User: What surface does this minibinder cover on its target, an ArsR family transcriptional regulator from Nitrospirota?

Target: MEEHDAEFRRSILDYLVHHPGAKDTQEGVLNWWITAPCLDEGAERLAIEALDKLVAQGWVLKRDTSNQPIYSLNHAHLKEIRTFLTQDGNETRTS

Starting binder: NKLPLTKKSYKRFLIIARMGKERLKNGMPLKDIESTVDKFLSYFSKEDAEKLRKIFYEILADVLN

A model of the two together, with the target as the first chain:
Amino acid sequence: MEEHDAEFRRSILDYLVHHPGAKDTQEGVLNWWITAPCLDEGAERLAIEALDKLVAQGWVLKRDTSNQPIYSLNHAHLKEIRTFLTQDGNETRTS
Amino acid sequence: NKLPLTKKSYKRFLIIARMGKERLKNGMPLKDIESTVDKFLSYFSKEDAEKLRKIFYEILADVLN
Repeated sequence: MEEHDAEFRRSILDYLVHHPGAKDTQEGVLNWWITAPCLDEGAERLAIEALDKLVAQGWVLKRDTSNQPIYSLNHAHLKEIRTFLTQDGNETRTS
Repeated sequence: NKLPLTKKSYKRFLIIARMGKERLKNGMPLKDIESTVDKFLSYFSKEDAEKLRKIFYEILADVLN
């Protein structure tokens, strides 16, 4: 459960680190920042939860607009995000 | 290892490819679009990935020409 959540958070953050000016709706995050081969309804809900967790952490900004909320990278946390990606995405270095 | 190409994964591929077309129209560099599509295609066999890549460029044809 938490491992799948970490995979979605990693995918979102990895995209944003490589595209730091990216902005998108929830649909764009699910279909462009997450490139999983299939998102059934259960996986989709987990991906939405992962996105919301990143907003709650302050690593992703959620900006309300007249249409739909827009998500983007919080550049102030870029170093913390890079540390997260290294730690979760590869063999852990000695800790 | 590599996943089979199913109806669900093909539908998701089409969503990604159509989003790529719209993003190319809106000024996203083609290289960035190709990178995202390549991440998706990496889940499939070489043969299936090549088939999907052809379709991807067919979808983009109007914008590229």

Reply: It covers a helical patch that includes the target's Asp14, Asn31 and Trp32, along with loop residues such as Asp24 and the stretch from Ile34 to Leu39. Two helices of the 65-residue binder supply most of the contacts. All the structures and binding effects discussed here are computed, not measured.

User: What does R12E do?

Reply: The binder's Arg12, in helix 1, hydrogen-bonds to the target's Asn31 and to the backbone of Leu30, Ile34 and Ala36, and rests against Cys38 and Leu39. Glutamate is predicted to destabilize the complex greatly. No reliable pose emerges, but a carboxylate cannot donate hydrogen bonds to backbone carbonyls, which probably contributes.

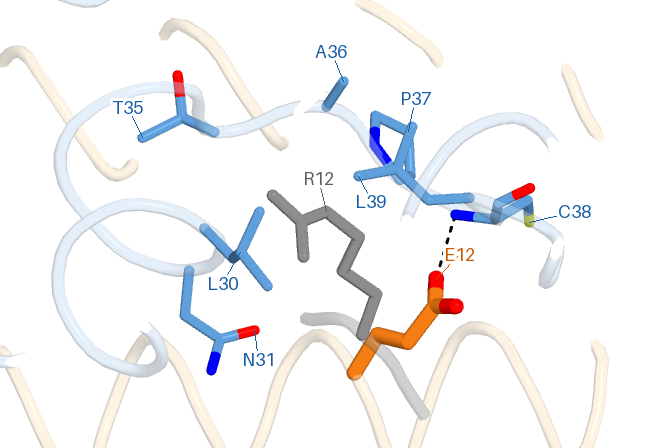
R12E, with the old side chain in gray, the new one in orange and target residues, including Leu30, Asn31 and Ala36, in blue. In every panel, a dashed line is a polar contact in that particular model; the text counts only contacts that most of the models share.

User: And R23L?

Reply: Further along helix 1, Arg23 forms a salt bridge with the target's Asp24 and lies against Trp32. This variant is predicted to destabilize the complex severely, and its geometry is uncertain. Leucine presumably cannot replace a guanidinium group that suits both an acid and an aromatic ring.

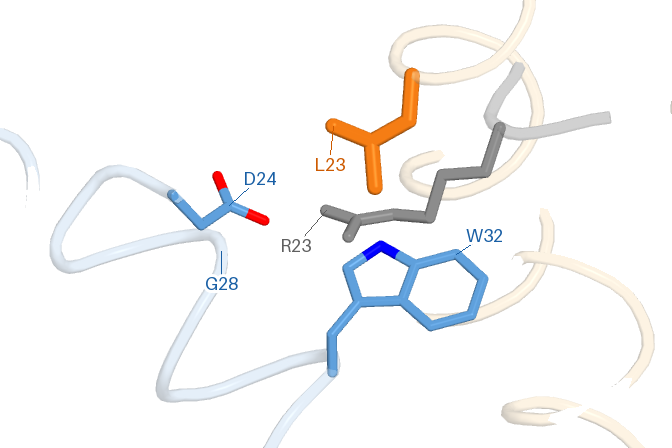
R23L beside target residues Asp24, Gly28 and Trp32.

User: How does R12V fare?

Reply: It replaces the arginine that bonds to the target's backbone, and is predicted to destabilize the complex. Valine cannot be placed with confidence, though it likely lacks the reach for that site and has no side-chain donor.

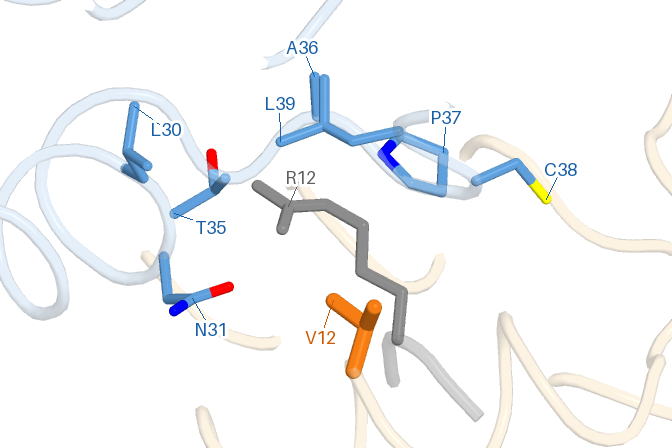
R12V with the target's Leu30, Asn31 and Thr35 through Leu39.

User: What about F44Y?

Reply: Phe44, in a binder loop, only grazes the target's Pro37. Adding a hydroxyl is predicted to destabilize the complex. There is no trustworthy pose, and so slight an original contact does not explain the loss.

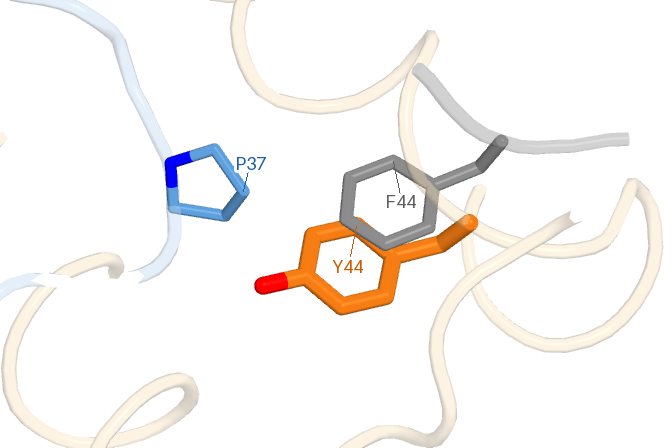
F44Y near the target's Pro37.

User: What happens with I33M?

Reply: Ile33, in the binder's helix 2, sits against the target's Trp32. Methionine is predicted to destabilize the complex sharply, leaving the binding mode unresolved. The stiffer, branched isoleucine may fit the indole better than a flexible chain does.

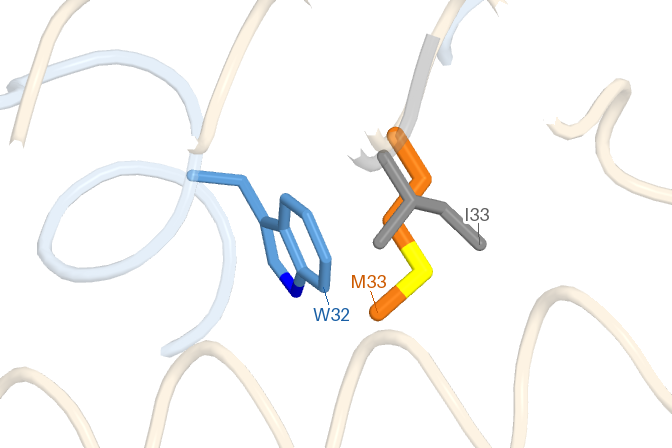
I33M next to the target's Trp32.

User: And R23V?

Reply: This removes the arginine touching the target's Asp24 and Trp32. A large destabilization of the complex is predicted. The new contacts are unclear, but short, uncharged valine seems unable to serve both partners.

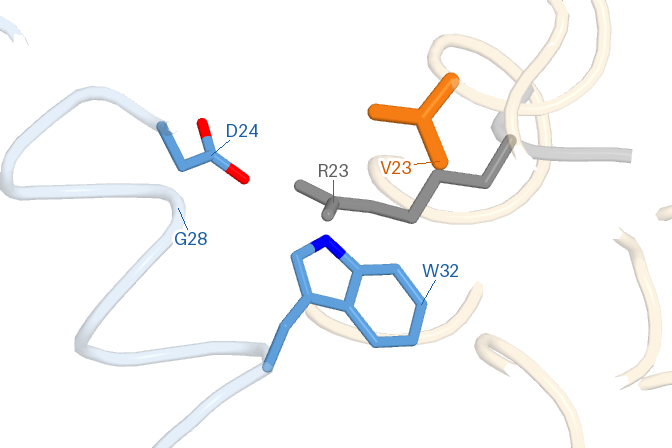
R23V with the target's Asp24, Gly28 and Trp32.

User: What does R12M give?

Reply: Methionine keeps much of the length with which Arg12 lies along the target's Cys38 and Leu39. It is predicted to destabilize the complex, with no dependable structure. Taken with glutamate and valine, this suggests that the site needs arginine's hydrogen-bond donors.

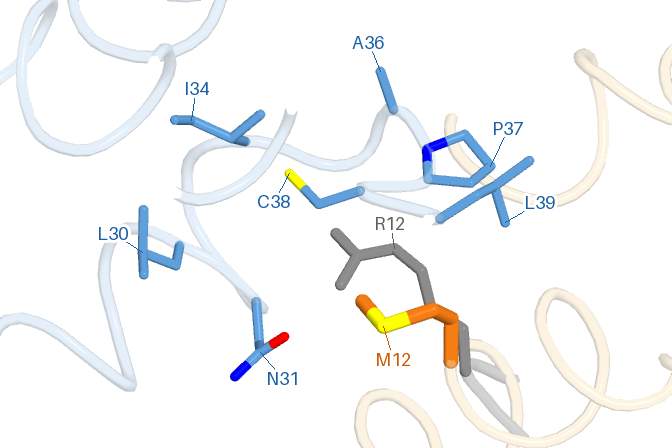
R12M among target residues including Leu30, Ile34, Cys38 and Leu39.

User: How about M28I?

Reply: Met28 reaches the target's Trp32 from a binder loop. The change is predicted to destabilize the complex. Where isoleucine would sit is uncertain; perhaps its shorter, branched chain meets the ring less easily.

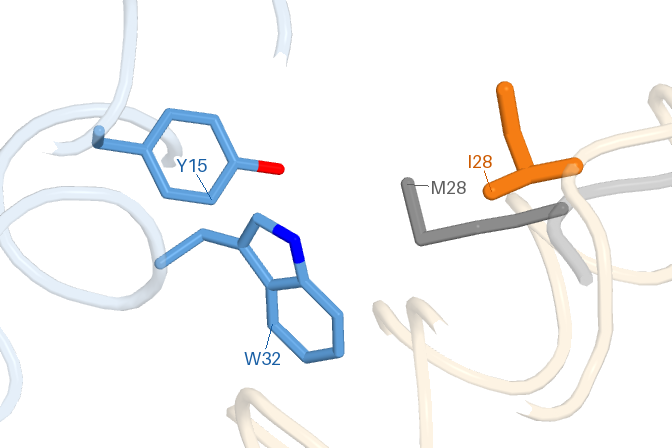
M28I near the target's Tyr15 and Trp32.

User: What is the effect of G20A?

Reply: Gly20, in helix 1, makes only marginal contact with the target's Trp32. Alanine is predicted to stabilize the complex, so this variant becomes the working design. Its methyl group meets Trp32, plausibly filling a small gap while also favoring the helix. Elsewhere, the binder's Tyr43 gains contact with the target's Thr35 and a hydrogen bond to its backbone, while the binder's Phe40 loses touch with that threonine.

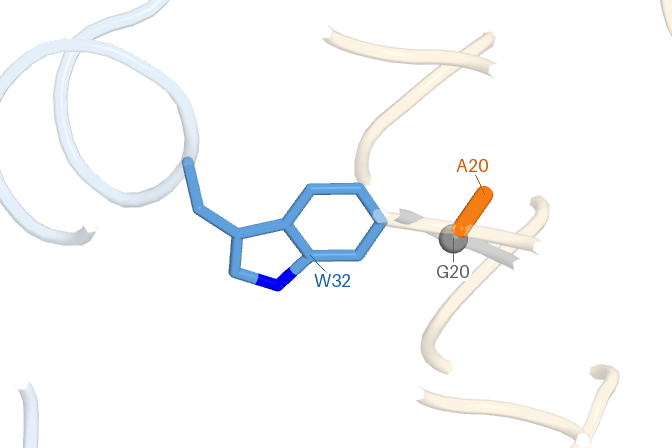
G20A beside the target's Trp32.

User: With that in place, what does T36F do?

Reply: The binder's Thr36, in helix 2, also borders the target's Trp32. Phenylalanine is predicted to destabilize the complex greatly. No convincing arrangement results, but a bulky ring may crowd this spot.

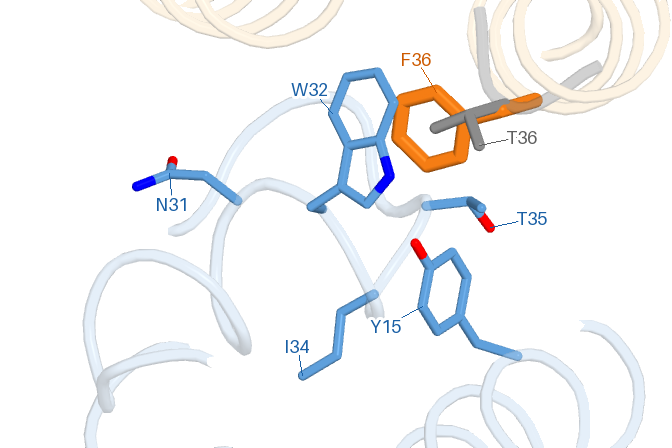
T36F with target residues including Tyr15, Trp32 and Thr35.

User: And M19Q?

Reply: Met19, in helix 1, stretches across the target's Glu27, Gly28, Asn31 and Trp32. Glutamine here is predicted to destabilize the complex strongly. Its contacts cannot be read reliably, though burying a polar amide against this helix could be costly.

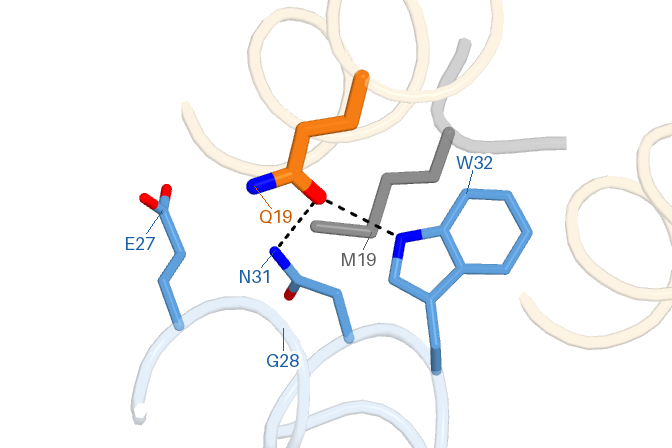
M19Q with the target's Glu27, Gly28, Asn31 and Trp32.

User: What about M19A?

Reply: It cuts that same methionine, spanning the target's helix from Glu27 to Trp32, back to a methyl group. The change is predicted to stabilize the complex greatly and joins G20A in the working design. Ala19 just brushes Asn31 and Trp32. The binder's Arg12, Val37 and Phe40 gain contacts with the target's Pro37, Trp32 and Thr35, respectively, while Arg12 loses its bond to Asn31 and Tyr43 loses its hold on Thr35. A small nonpolar residue may let the surfaces settle together better than either long side chain does.

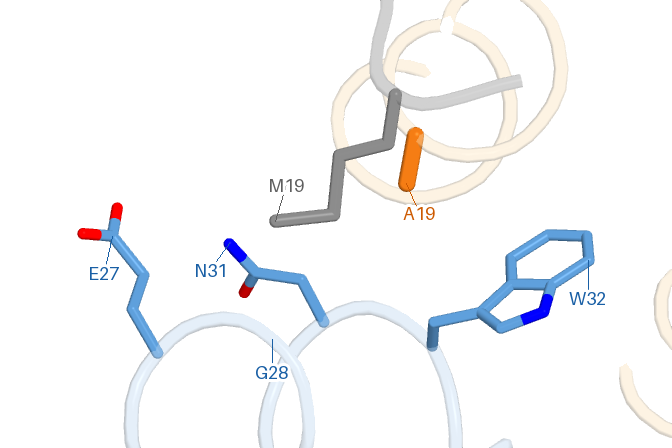
M19A facing the target's Glu27, Gly28, Asn31 and Trp32.

User: How does R23K compare?

Reply: It retains the positive charge where Arg23 meets the target's Asp24 and Trp32. Relative to the working design, lysine is predicted to destabilize the complex. Both the salt bridge and the ring contact persist, so the contacts do not explain the result. Arginine's flat guanidinium may simply fit these partners better.

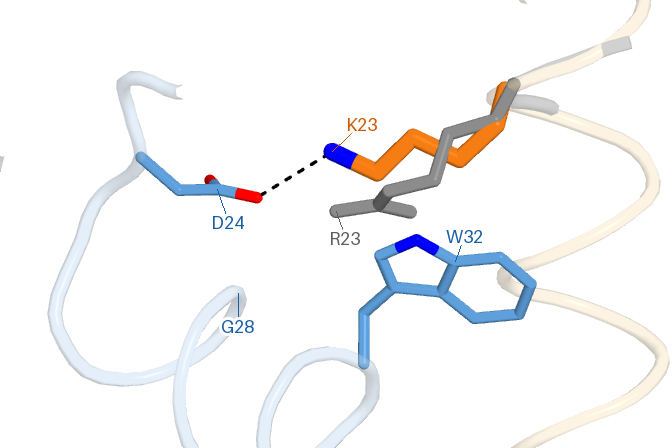
R23K alongside the target's Asp24, Gly28 and Trp32.

User: What comes of I16M?

Reply: Ile16, in helix 1, leans on the target's Trp32. This variant is predicted to stabilize the complex and becomes the working design. Met16 touches both Trp32 and Thr35, so its longer reach probably helps. The binder's Lys8 also gains a salt bridge with the target's Asp40, and Tyr43 meets the target's Ala36, while Arg12 gives up its bond to the Ala36 backbone and its contact with Cys38.

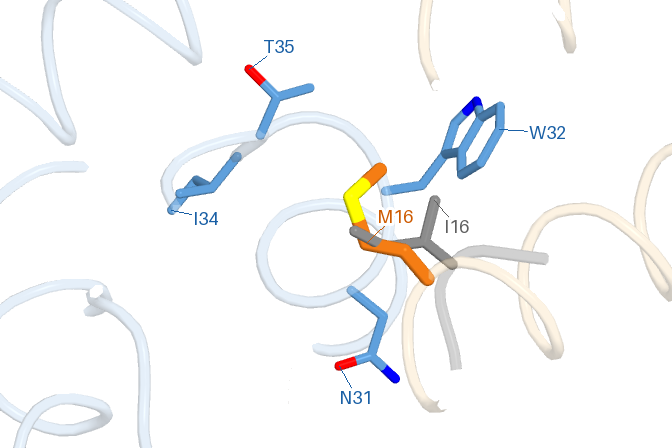
I16M with the target's Asn31, Trp32, Ile34 and Thr35.

User: And I15V?

Reply: The neighboring Ile15 rests on the target's Asn31. Shortening it by one carbon is predicted to destabilize the complex. Valine still touches Asn31 and the binder's Arg12 regains Cys38, but the links from Lys8 to the target's Asp40 and from Tyr43 to its Ala36 disappear. The extra carbon may help seat the binder for those contacts.

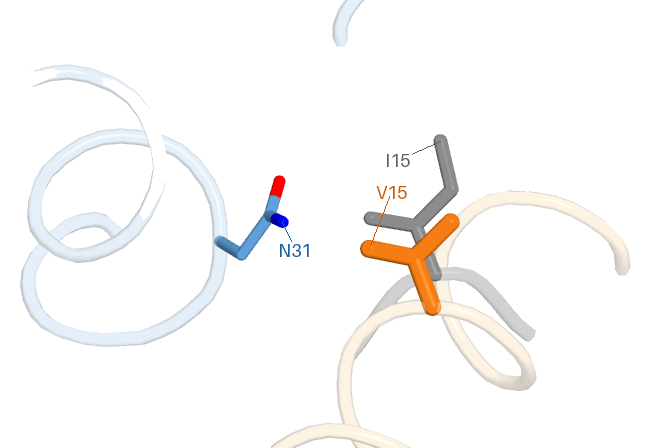
I15V beside the target's Asn31.

User: What does T36H do?

Reply: In the working design, Thr36 touches the target's Tyr15 and Trp32. Histidine is predicted to destabilize the complex. It keeps both contacts, adds Trp33 and Thr35, and hydrogen-bonds to the Trp32 backbone, so the contacts alone do not account for the loss. As with phenylalanine, a ring may be too bulky here.

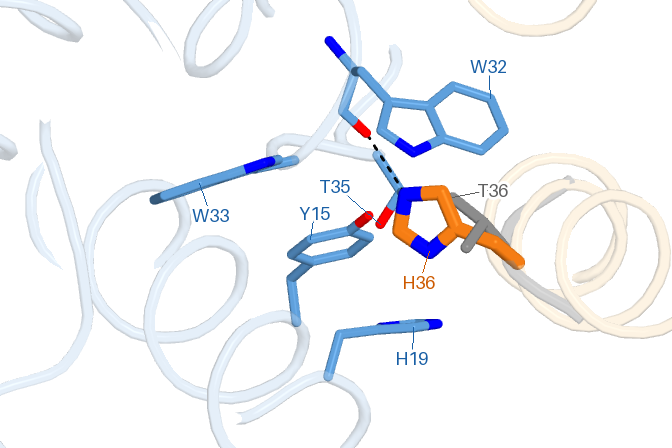
T36H among the target's Tyr15, His19, Trp32, Trp33 and Thr35.

User: Which design comes out best overall?

Reply: The one carrying G20A, M19A and I16M, which together are predicted to stabilize the complex greatly relative to the start.

Final binder: NKLPLTKKSYKRFLIMARAAKERLKNGMPLKDIESTVDKFLSYFSKEDAEKLRKIFYEILADVLN

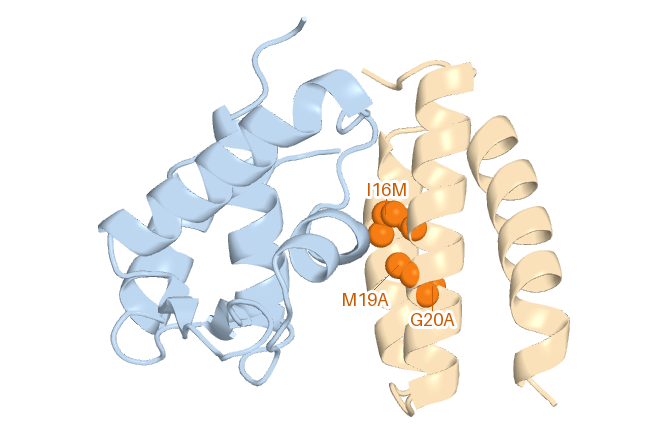
The whole final complex, with the target in pale blue, the binder in pale orange and the side chains changed by I16M, M19A and G20A as orange spheres.

User: So what does this target want from a binder?

Reply: The predictions favor a closely fitted, mostly nonpolar pocket around the target's Trp32. The binder builds it from methionines at 16 and 28, small alanines at 19 and 20, and the branched Ile33, Thr36 and Val37. Nearby, Ile15 covers the target's Asn31.

They also favor arginine at binder position 12, donating hydrogen bonds to the target's Leu30 and Ile34 backbone, and at 23, pairing with Asp24 while touching Trp32. In the final model, the binder's Lys8 and Lys39 pair with the target's Asp40 and Asp14, and its Leu3, Phe40, Tyr43 and Phe44 gather around the target's Pro37, though of these only position 44 is varied.

The predictions argue against replacing either arginine, even with lysine at 23, and against rings at 36, a long or polar side chain at 19, valine at 15, isoleucine at 28, methionine at 33 and tyrosine at 44. Around Trp32, a side chain of suitable size and shape appears to matter more than one that touches more of the target.